The surface covered by this nanobody is mostly helical. It joins a helix near the start of the target chain to helices much further along, with loops at its edges, and it mixes nonpolar side chains with acidic ones. The target is the toxin component of a Fic family toxin-antitoxin system from Streptomyces, possibly just one domain of it.

Target sequence: MDLHIDEAWILQVAELAGASDPAVDDYSVPIAACARHRGELLGERVCDGPYARAAALVHTLGRCRWLERSNLAVAAATGVMYLEASGISVKPTHDDAAALRDLLLDSTCTAAKIRELLRTWPTTT

Starting nanobody: QVQLVESGGGLVQAEGSLRLSCLVSGDVFSRALLGWYRQAPGKQREFVARIIIFDIIQYADSVRGRFTISKDNSKKTLYLQMGSLQPEDTAVYYCRLLLYRTYWGQGTQVTVSS

Predicted starting complex, target first:
Amino acid sequence: MDLHIDEAWILQVAELAGASDPAVDDYSVPIAACARHRGELLGERVCDGPYARAAALVHTLGRCRWLERSNLAVAAATGVMYLEASGISVKPTHDDAAALRDLLLDSTCTAAKIRELLRTWPTTT
Amino acid sequence: QVQLVESGGGLVQAEGSLRLSCLVSGDVFSRALLGWYRQAPGKQREFVARIIIFDIIQYADSVRGRFTISKDNSKKTLYLQMGSLQPEDTAVYYCRLLLYRTYWGQGTQVTVSS
């Protein structure tokens, strides 16, 4: 199912996941995240599937500083919440969250790398 | 369809205790972020307590040490144990659930008399 979220949803996640209710420094970033999340090119979806859509949100929100604090935590929370709302149950450990933080801080970070990392979260083989 | 039903409010004297419950319909309880908010007459709704990702619990400074949030996944119920109640705690208390969107309950009145 194609779950579509909006800027209000992102701001609600930031309120719930951010330390001490961080102020928004740049409202354009959640707008851009939603545009990317829903994006089409030549009539085709750019982000196909729930992991690609979650990764696009996480990439935009985690790589653009838009909150006074907690940007990486909010980006991670957005990814978790999007997957859960899409029907994908995930219970990432603190190590999983640290891996995402490290990827987001890495100069080679891409949405594709985030997507592949998120795909490892539902399984504990 | 997601619905939230609060209960357990009422009139209590200062220093008293109440336990609020929020029953969640639908198969969404274990996946959502959950919290309690309150609104006193003429004031904006304010955060009280919440359970967020990784089951981290957060409290507003005004209630820390007096209120305890908990949940029971098998009963699909969120709880707020309120102790050492003061007249300033008088408000309508709302349960909040965030998953596809924010859902609110209808609220339950808590009145603390001096």

Nothing here is measured in a lab: every structure and every outcome is a computer prediction. Each design is made from the current lead, the best design so far, and compared with it. Substitutions are always in the binder, and residues are numbered sequentially along each chain, without an antibody numbering scheme.

## Glutamine at 50

Would R50→Q tighten or loosen the grip on the target? Loosen it, the prediction says. In the starting design, R50 of CDR2 forms a salt bridge with the target's D21, donates a hydrogen bond to the backbone of E15 and lies against L16. Glutamine is shorter and uncharged, though still able to hydrogen bond. The variant has no reliable modelled pose, so we cannot tell which of these differences matters.

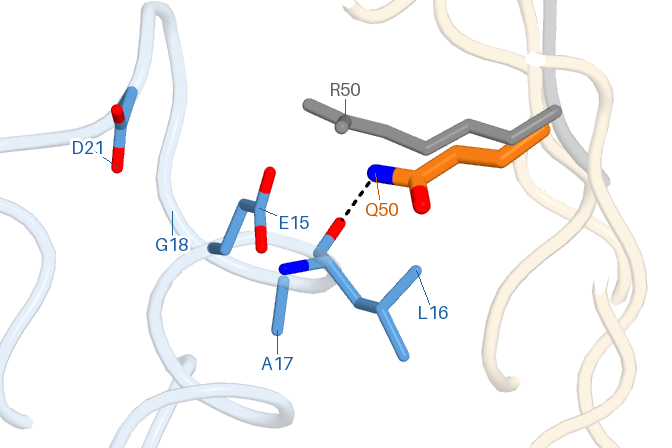
R50→Q near the target's E15, L16 and D21, with the old side chain in gray, the new one in orange and target residues in blue. Each close-up shows one of several predicted models, with close polar atoms joined by dashes; some don't hold up in repeat predictions, and the text doesn't count them.

## Tryptophan at 50

Should R50→W be considered a gain-of-binding variant? No, it is predicted to lose binding. Tryptophan replaces a flexible chain with a broad, rigid ring system, and the binder's placement becomes uncertain. A ring might seem a good partner for the target's L16, but it may be hard to fit so close to the backbone that arginine reaches.

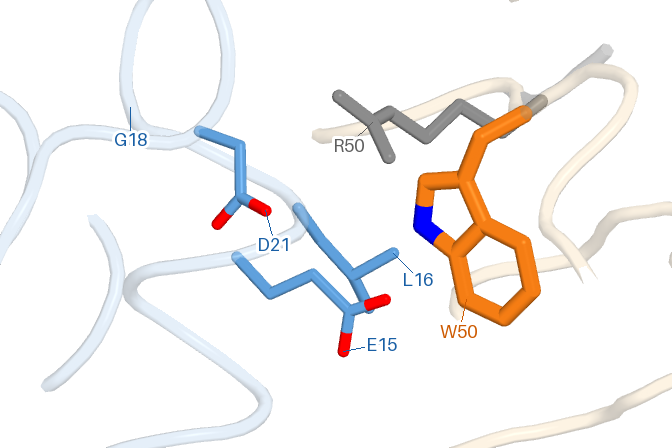
R50→W with the target's E15, L16, G18 and D21.

## Tyrosine at 50

Does R50→Y impair binding to the target? Yes, binding is expected to suffer. Tyrosine has a hydroxyl that could in principle replace arginine's hydrogen bond to the target's E15, yet no dependable pose emerges. Together with tryptophan, this suggests that aromatic bulk suits the position poorly. The starting design remains the current lead.

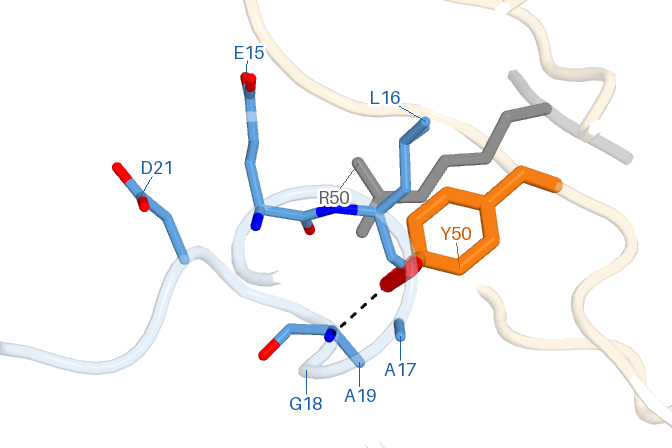
R50→Y beside the target's E15 to A19 and D21.

## Tyrosine at 99

Would L99→Y strengthen or weaken the hold? Weaken it, as modelled. L99 in CDR3 rests against the target's E84 and A85, while its backbone hydrogen bonds to W9. Tyrosine keeps the same backbone atoms but needs more room, and it may not fit so near the helix. With no trustworthy pose for the variant, that is only an inference.

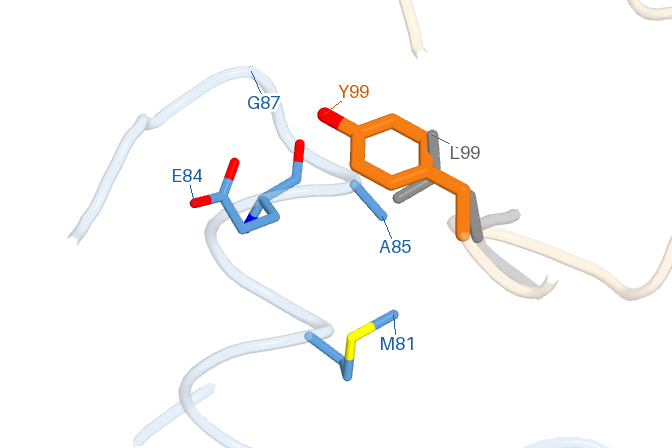
L99→Y laid onto the earlier design's pose, near the target's M81, E84, A85 and G87.

## Leucine at 54, isoleucine at 99

Does F54→L + L99→I count as a gain of binding? No, the prediction is a loss. F54 in CDR2 contacts the target's P92 and A97, and L99 meets E84 and A85. Both replacements stay hydrophobic, but leucine lacks the flat ring, and isoleucine branches closer to the backbone. The complex is not modelled with confidence, and this pair alone cannot tell us which substitution is responsible.

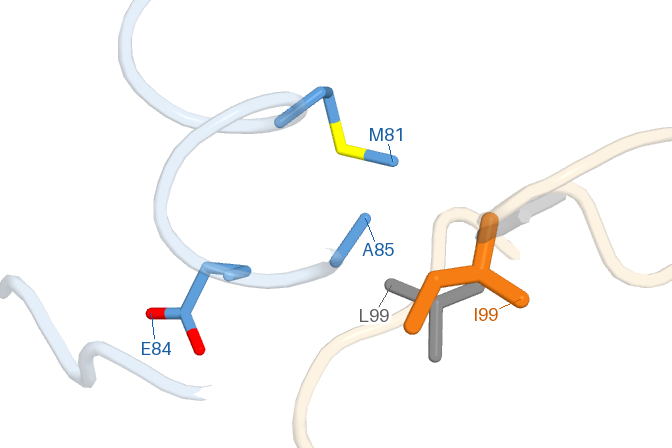
The L99→I substitution with the target's M81, E84 and A85.

## Glutamate at 99

Is binding impaired by L99→E? Yes, according to the prediction. Leucine offers a nonpolar surface to the target's E84 and A85, whereas glutamate would bring a negative charge next to the already acidic E84. Repulsion is plausible, although there is no firm pose to check. Since uncharged tyrosine also fares worse, the broader reading is that leucine's shape and character suit this spot.

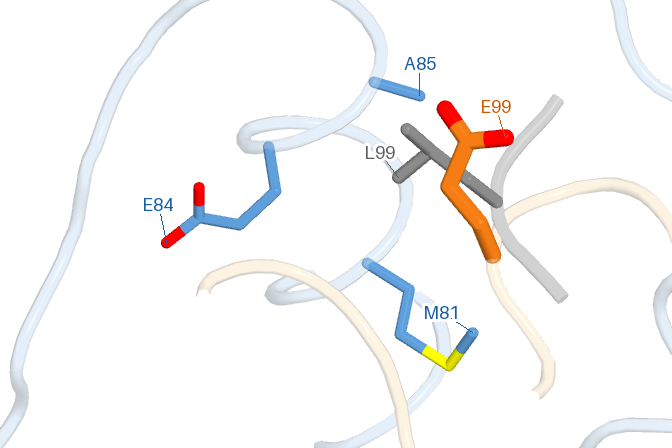
L99→E alongside the target's M81, E84 and A85.

## Valine at 33, serine at 54

Would L33→V + F54→S tighten or loosen the grip? The computed grip loosens. L33 in CDR1 touches the target's L16 and M81, spanning two helices, while F54 covers P92 and A97. Both replacements are smaller, and serine is also polar. The pose becomes uncertain, perhaps because less nonpolar surface is buried, but the two effects cannot be separated.

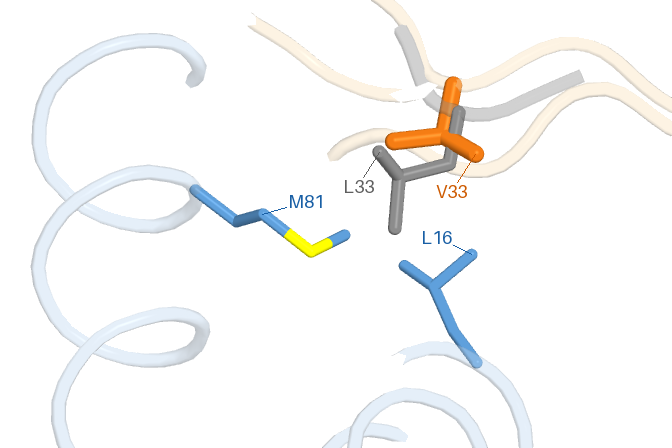
L33→V with the target's L16 and M81.

## Glycine at 54

Should F54→G be considered a gain-of-binding variant? No, it is expected to bind less well. Glycine removes the side chain that lies against the target's P92 and A97 and makes the loop more flexible. No convincing pose results. Because this substitution stands alone, it suggests that having a side chain at 54 matters, whether for contact or for loop shape.

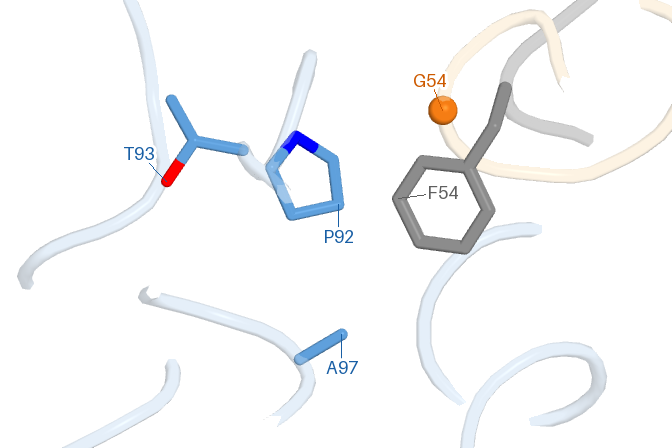
F54→G near the target's P92, T93 and A97.

## Asparagine at 28, tyrosine at 99

Does V28→N + L99→Y impair binding? Yes, predicted binding drops. V28 in CDR1 has no persistent contact with the target, whereas L99 sits against E84 and A85, and the variant cannot be placed reliably. L99→Y is already unfavorable alone, so the simplest reading is that asparagine at 28 does not rescue it.

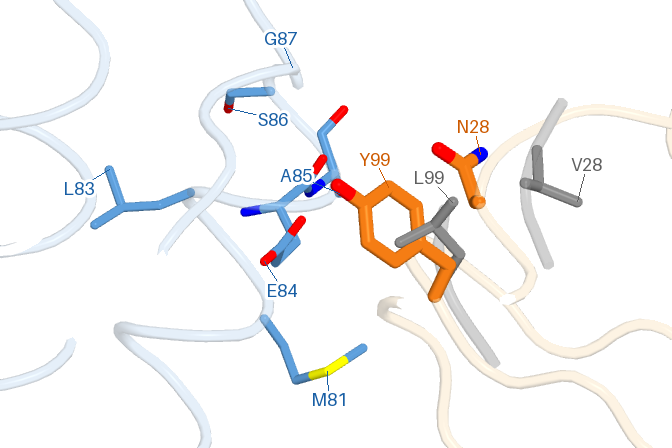
L99→Y + V28→N laid onto the earlier design's pose, with the target's M81 and L83 to G87.

## Isoleucine at 102

Would T102→I firm up or relax the hold on the target? Relax it, in the prediction. T102 in CDR3 hydrogen bonds to the target's Q12. Isoleucine shares threonine's branching but has no hydroxyl, so its side chain cannot make such a bond. The pose is left in doubt, which is consistent with a useful polar contact here.

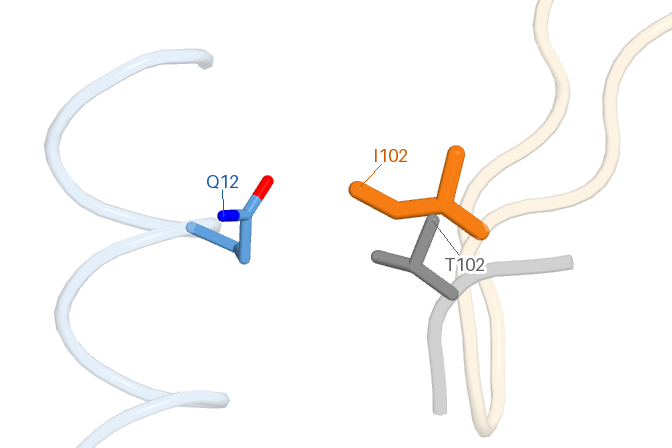
T102→I beside the target's Q12.

## Phenylalanine at 52

Is I52→F a gain-of-binding variant? No, the model points to a loss. I52 in CDR2 only grazes the target's L16 and A17, so a larger side chain might seem a way to add contact. Instead, no clear binding arrangement is found. The ring may crowd the target or disturb its own loop; the slight original contact does not explain the result.

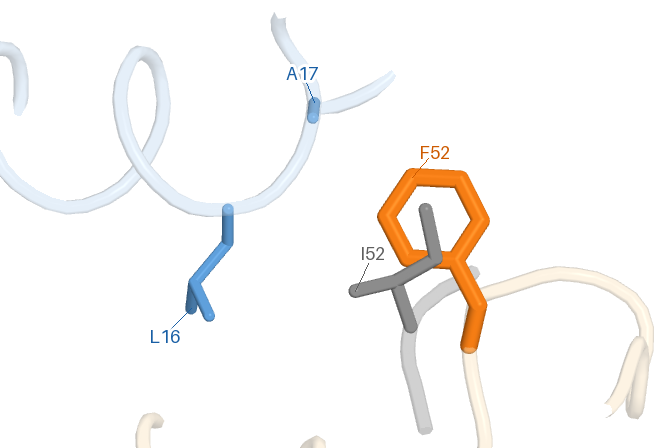
I52→F with the target's L16 and A17.

## Tyrosine at 98

Does L98→Y impair binding? Yes, it is predicted to. L98 in CDR3 nestles among the target's Q12, V13 and L16, on a largely nonpolar face of the early helix. Tyrosine brings a ring tipped with a hydroxyl, and burying that polar group without a partner could be costly. No secure pose is available to confirm this, and the starting design is still the current lead.

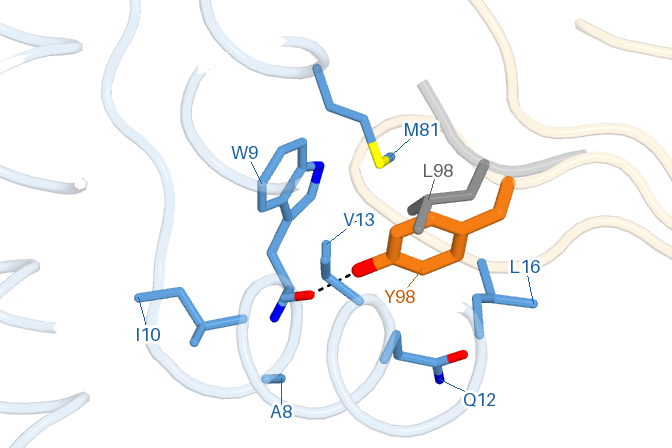
L98→Y among target residues including W9, Q12, V13, L16 and M81.

## Asparagine at 50, leucine at 54

Would R50→N + F54→L tighten or loosen the grip? Tighten it, by prediction. The binder's N50 gives up arginine's salt bridge with the target's D21, its hydrogen bond to E15 and its side-chain contact with L16, and instead hydrogen bonds to the backbone of L16. L54 keeps the contact with P92 and touches H94 in place of A97.

The salt bridge is therefore dispensable in this combination. A short polar side chain may fit against the target's backbone better than the longer glutamine or the aromatics, although those are tested alongside F54. Neither substitution is isolated, so the credit belongs to the pair, and both carry forward in the current lead.

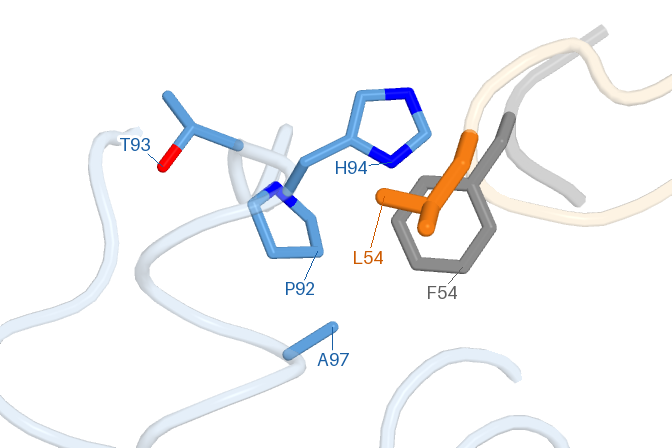
The F54→L substitution with the target's P92, T93, H94 and A97.

## Phenylalanine at 102

Should T102→F be considered a gain-of-binding variant? No, the predicted loss is large. The current lead retains the hydrogen bond from T102 to the target's Q12. Phenylalanine removes the hydroxyl and adds a bulky ring, and the binder no longer has a well-defined pose. Both hydrophobic replacements at 102 do worse, which suggests that Q12 prefers a polar partner.

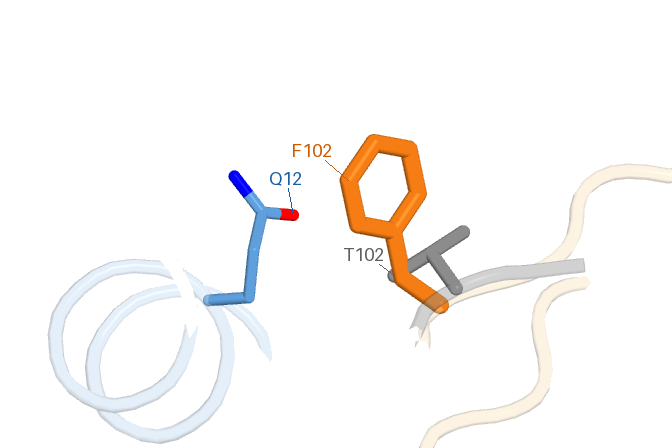
T102→F next to the target's Q12.

## Glycine at 54, glutamate at 100

Does L54→G + Y100→E impair binding? Yes, modelled binding is weaker. G54 makes no lasting contact where leucine touches the target's P92 and H94. In CDR3, Y100's contact with A85 gives way to a hydrogen bond between the backbone of E100 and the target's W9, a bond that does not require a glutamate side chain. The loss fits the earlier glycine result at 54, but E100 may contribute too.

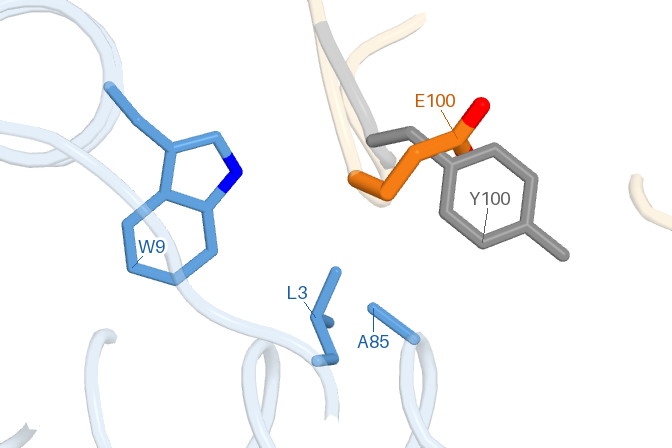
The Y100→E substitution with the target's L3, W9 and A85.

## Asparagine at 31, tyrosine at 58

Would R31→N + Q58→Y tighten or loosen the grip? Neither, likely: the prediction is about the same. R31 in CDR1 lies against the target's E84 and hydrogen bonds to its backbone. N31 touches V80 and E84, and hydrogen bonds to E84 and the backbone of V90. In CDR2, Y58 contacts the target's A19 just as Q58 does, and elsewhere the binder's L98 now reaches M81. A richer set of contacts need not mean a better design, and the current lead keeps R31 and Q58.

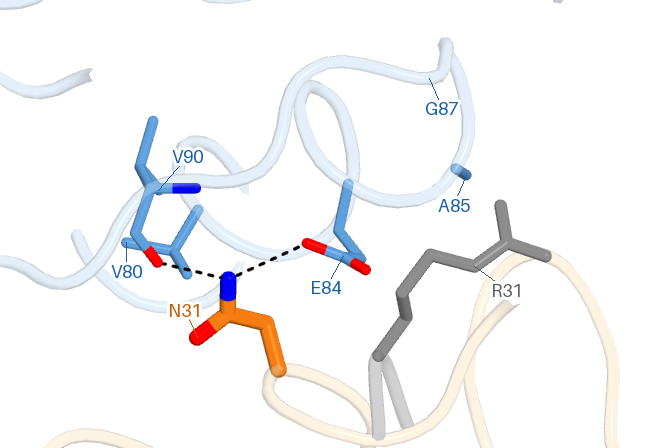
The R31→N substitution with the target's V80, E84, A85, G87 and V90.

## Serine at 50

Does N50→S count as a gain of binding? Yes, a gain is predicted. Serine keeps the hydrogen bond to the backbone of the target's L16 with a shorter side chain. The binder's Q58 also gains contact with A17 and a hydrogen bond to its backbone. The smaller residue may let this part of the binder settle closer to the end of the helix. S50 joins L54 in the current lead.

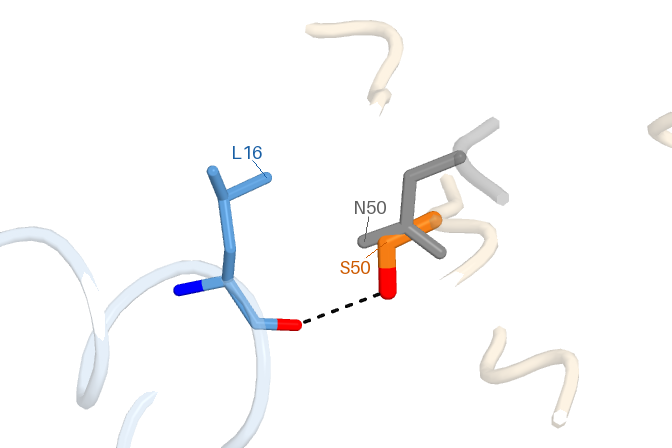
N50→S beside the target's L16.

## Phenylalanine at 98

Does L98→F impair binding? No, it improves predicted binding. F98 keeps leucine's contacts with the target's Q12, V13 and L16 and extends to W9 and M81, linking the two helices. Elsewhere, the binder's R31 gains a salt bridge with E84. In the framework, Y37 gains a hydrogen bond to the backbone of E15, and F47 meets S20. The backbone bond from the binder's L99 to W9 is lost.

A nonpolar ring appears to fill this hydrophobic patch better than leucine. The contrast with tyrosine points to the hydroxyl as the problem, although tyrosine is tested before the changes at 50 and 54. F98 is kept.

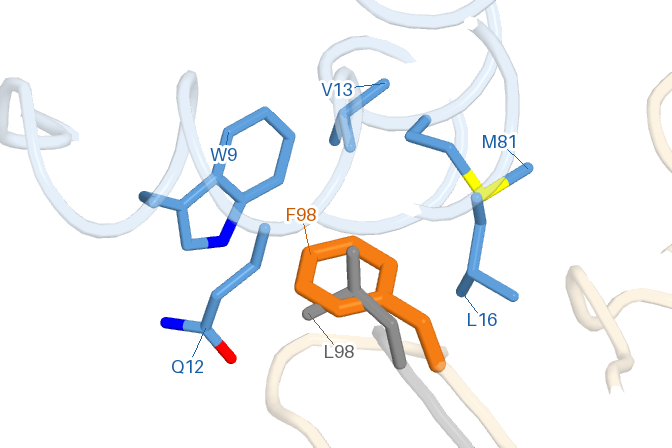
L98→F among the target's W9, Q12, V13, L16 and M81.

## What this target wants

The best design overall carries R50→S + F54→L + L98→F. It is predicted to bind far better than the starting nanobody, with a confidently modelled interface.

Final nanobody: QVQLVESGGGLVQAEGSLRLSCLVSGDVFSRALLGWYRQAPGKQREFVASIIILDIIQYADSVRGRFTISKDNSKKTLYLQMGSLQPEDTAVYYCRLFLYRTYWGQGTQVTVSS

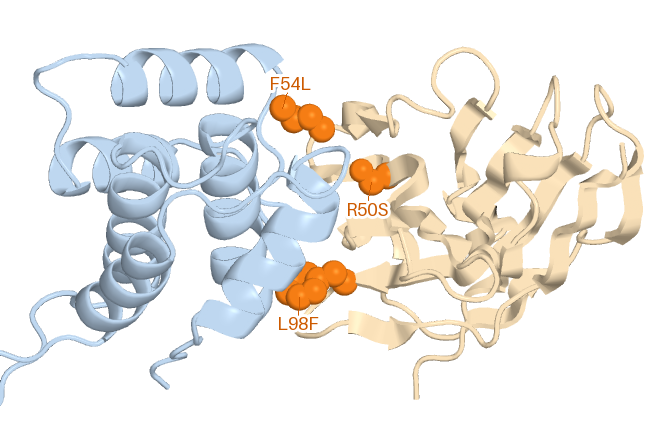
The whole final complex, with the target in pale blue, the binder in pale orange and the side chains that differ from the start as orange spheres.

The predictions favor a hydrophobic center, with phenylalanine at binder position 98 against the target's W9, V13, L16 and M81, and L33 also touching L16 and M81. They favor keeping leucine at 99 beside the target's E84, and a hydrophobic side chain such as leucine at 54 against P92. The binder's I52 meets A17, while I53, never varied, covers A76, A77 and V80.

Around this center, they favor small polar side chains: serine at 50 for the backbone of the target's L16, and threonine at 102 for Q12. The best model also pairs the binder's R31 and R96 with the acidic E84 and E15, and uses Y37 and Q58 to bond to the target's backbone at E15, A17 and A19. These contacts are not tested singly, and the design with N31 and Y58 does about as well as its parent.

The predictions argue against glutamine or large aromatics at 50, phenylalanine at 52, glycine at 54, tyrosine at 98, tyrosine or glutamate at 99, and hydrophobic replacements at 102.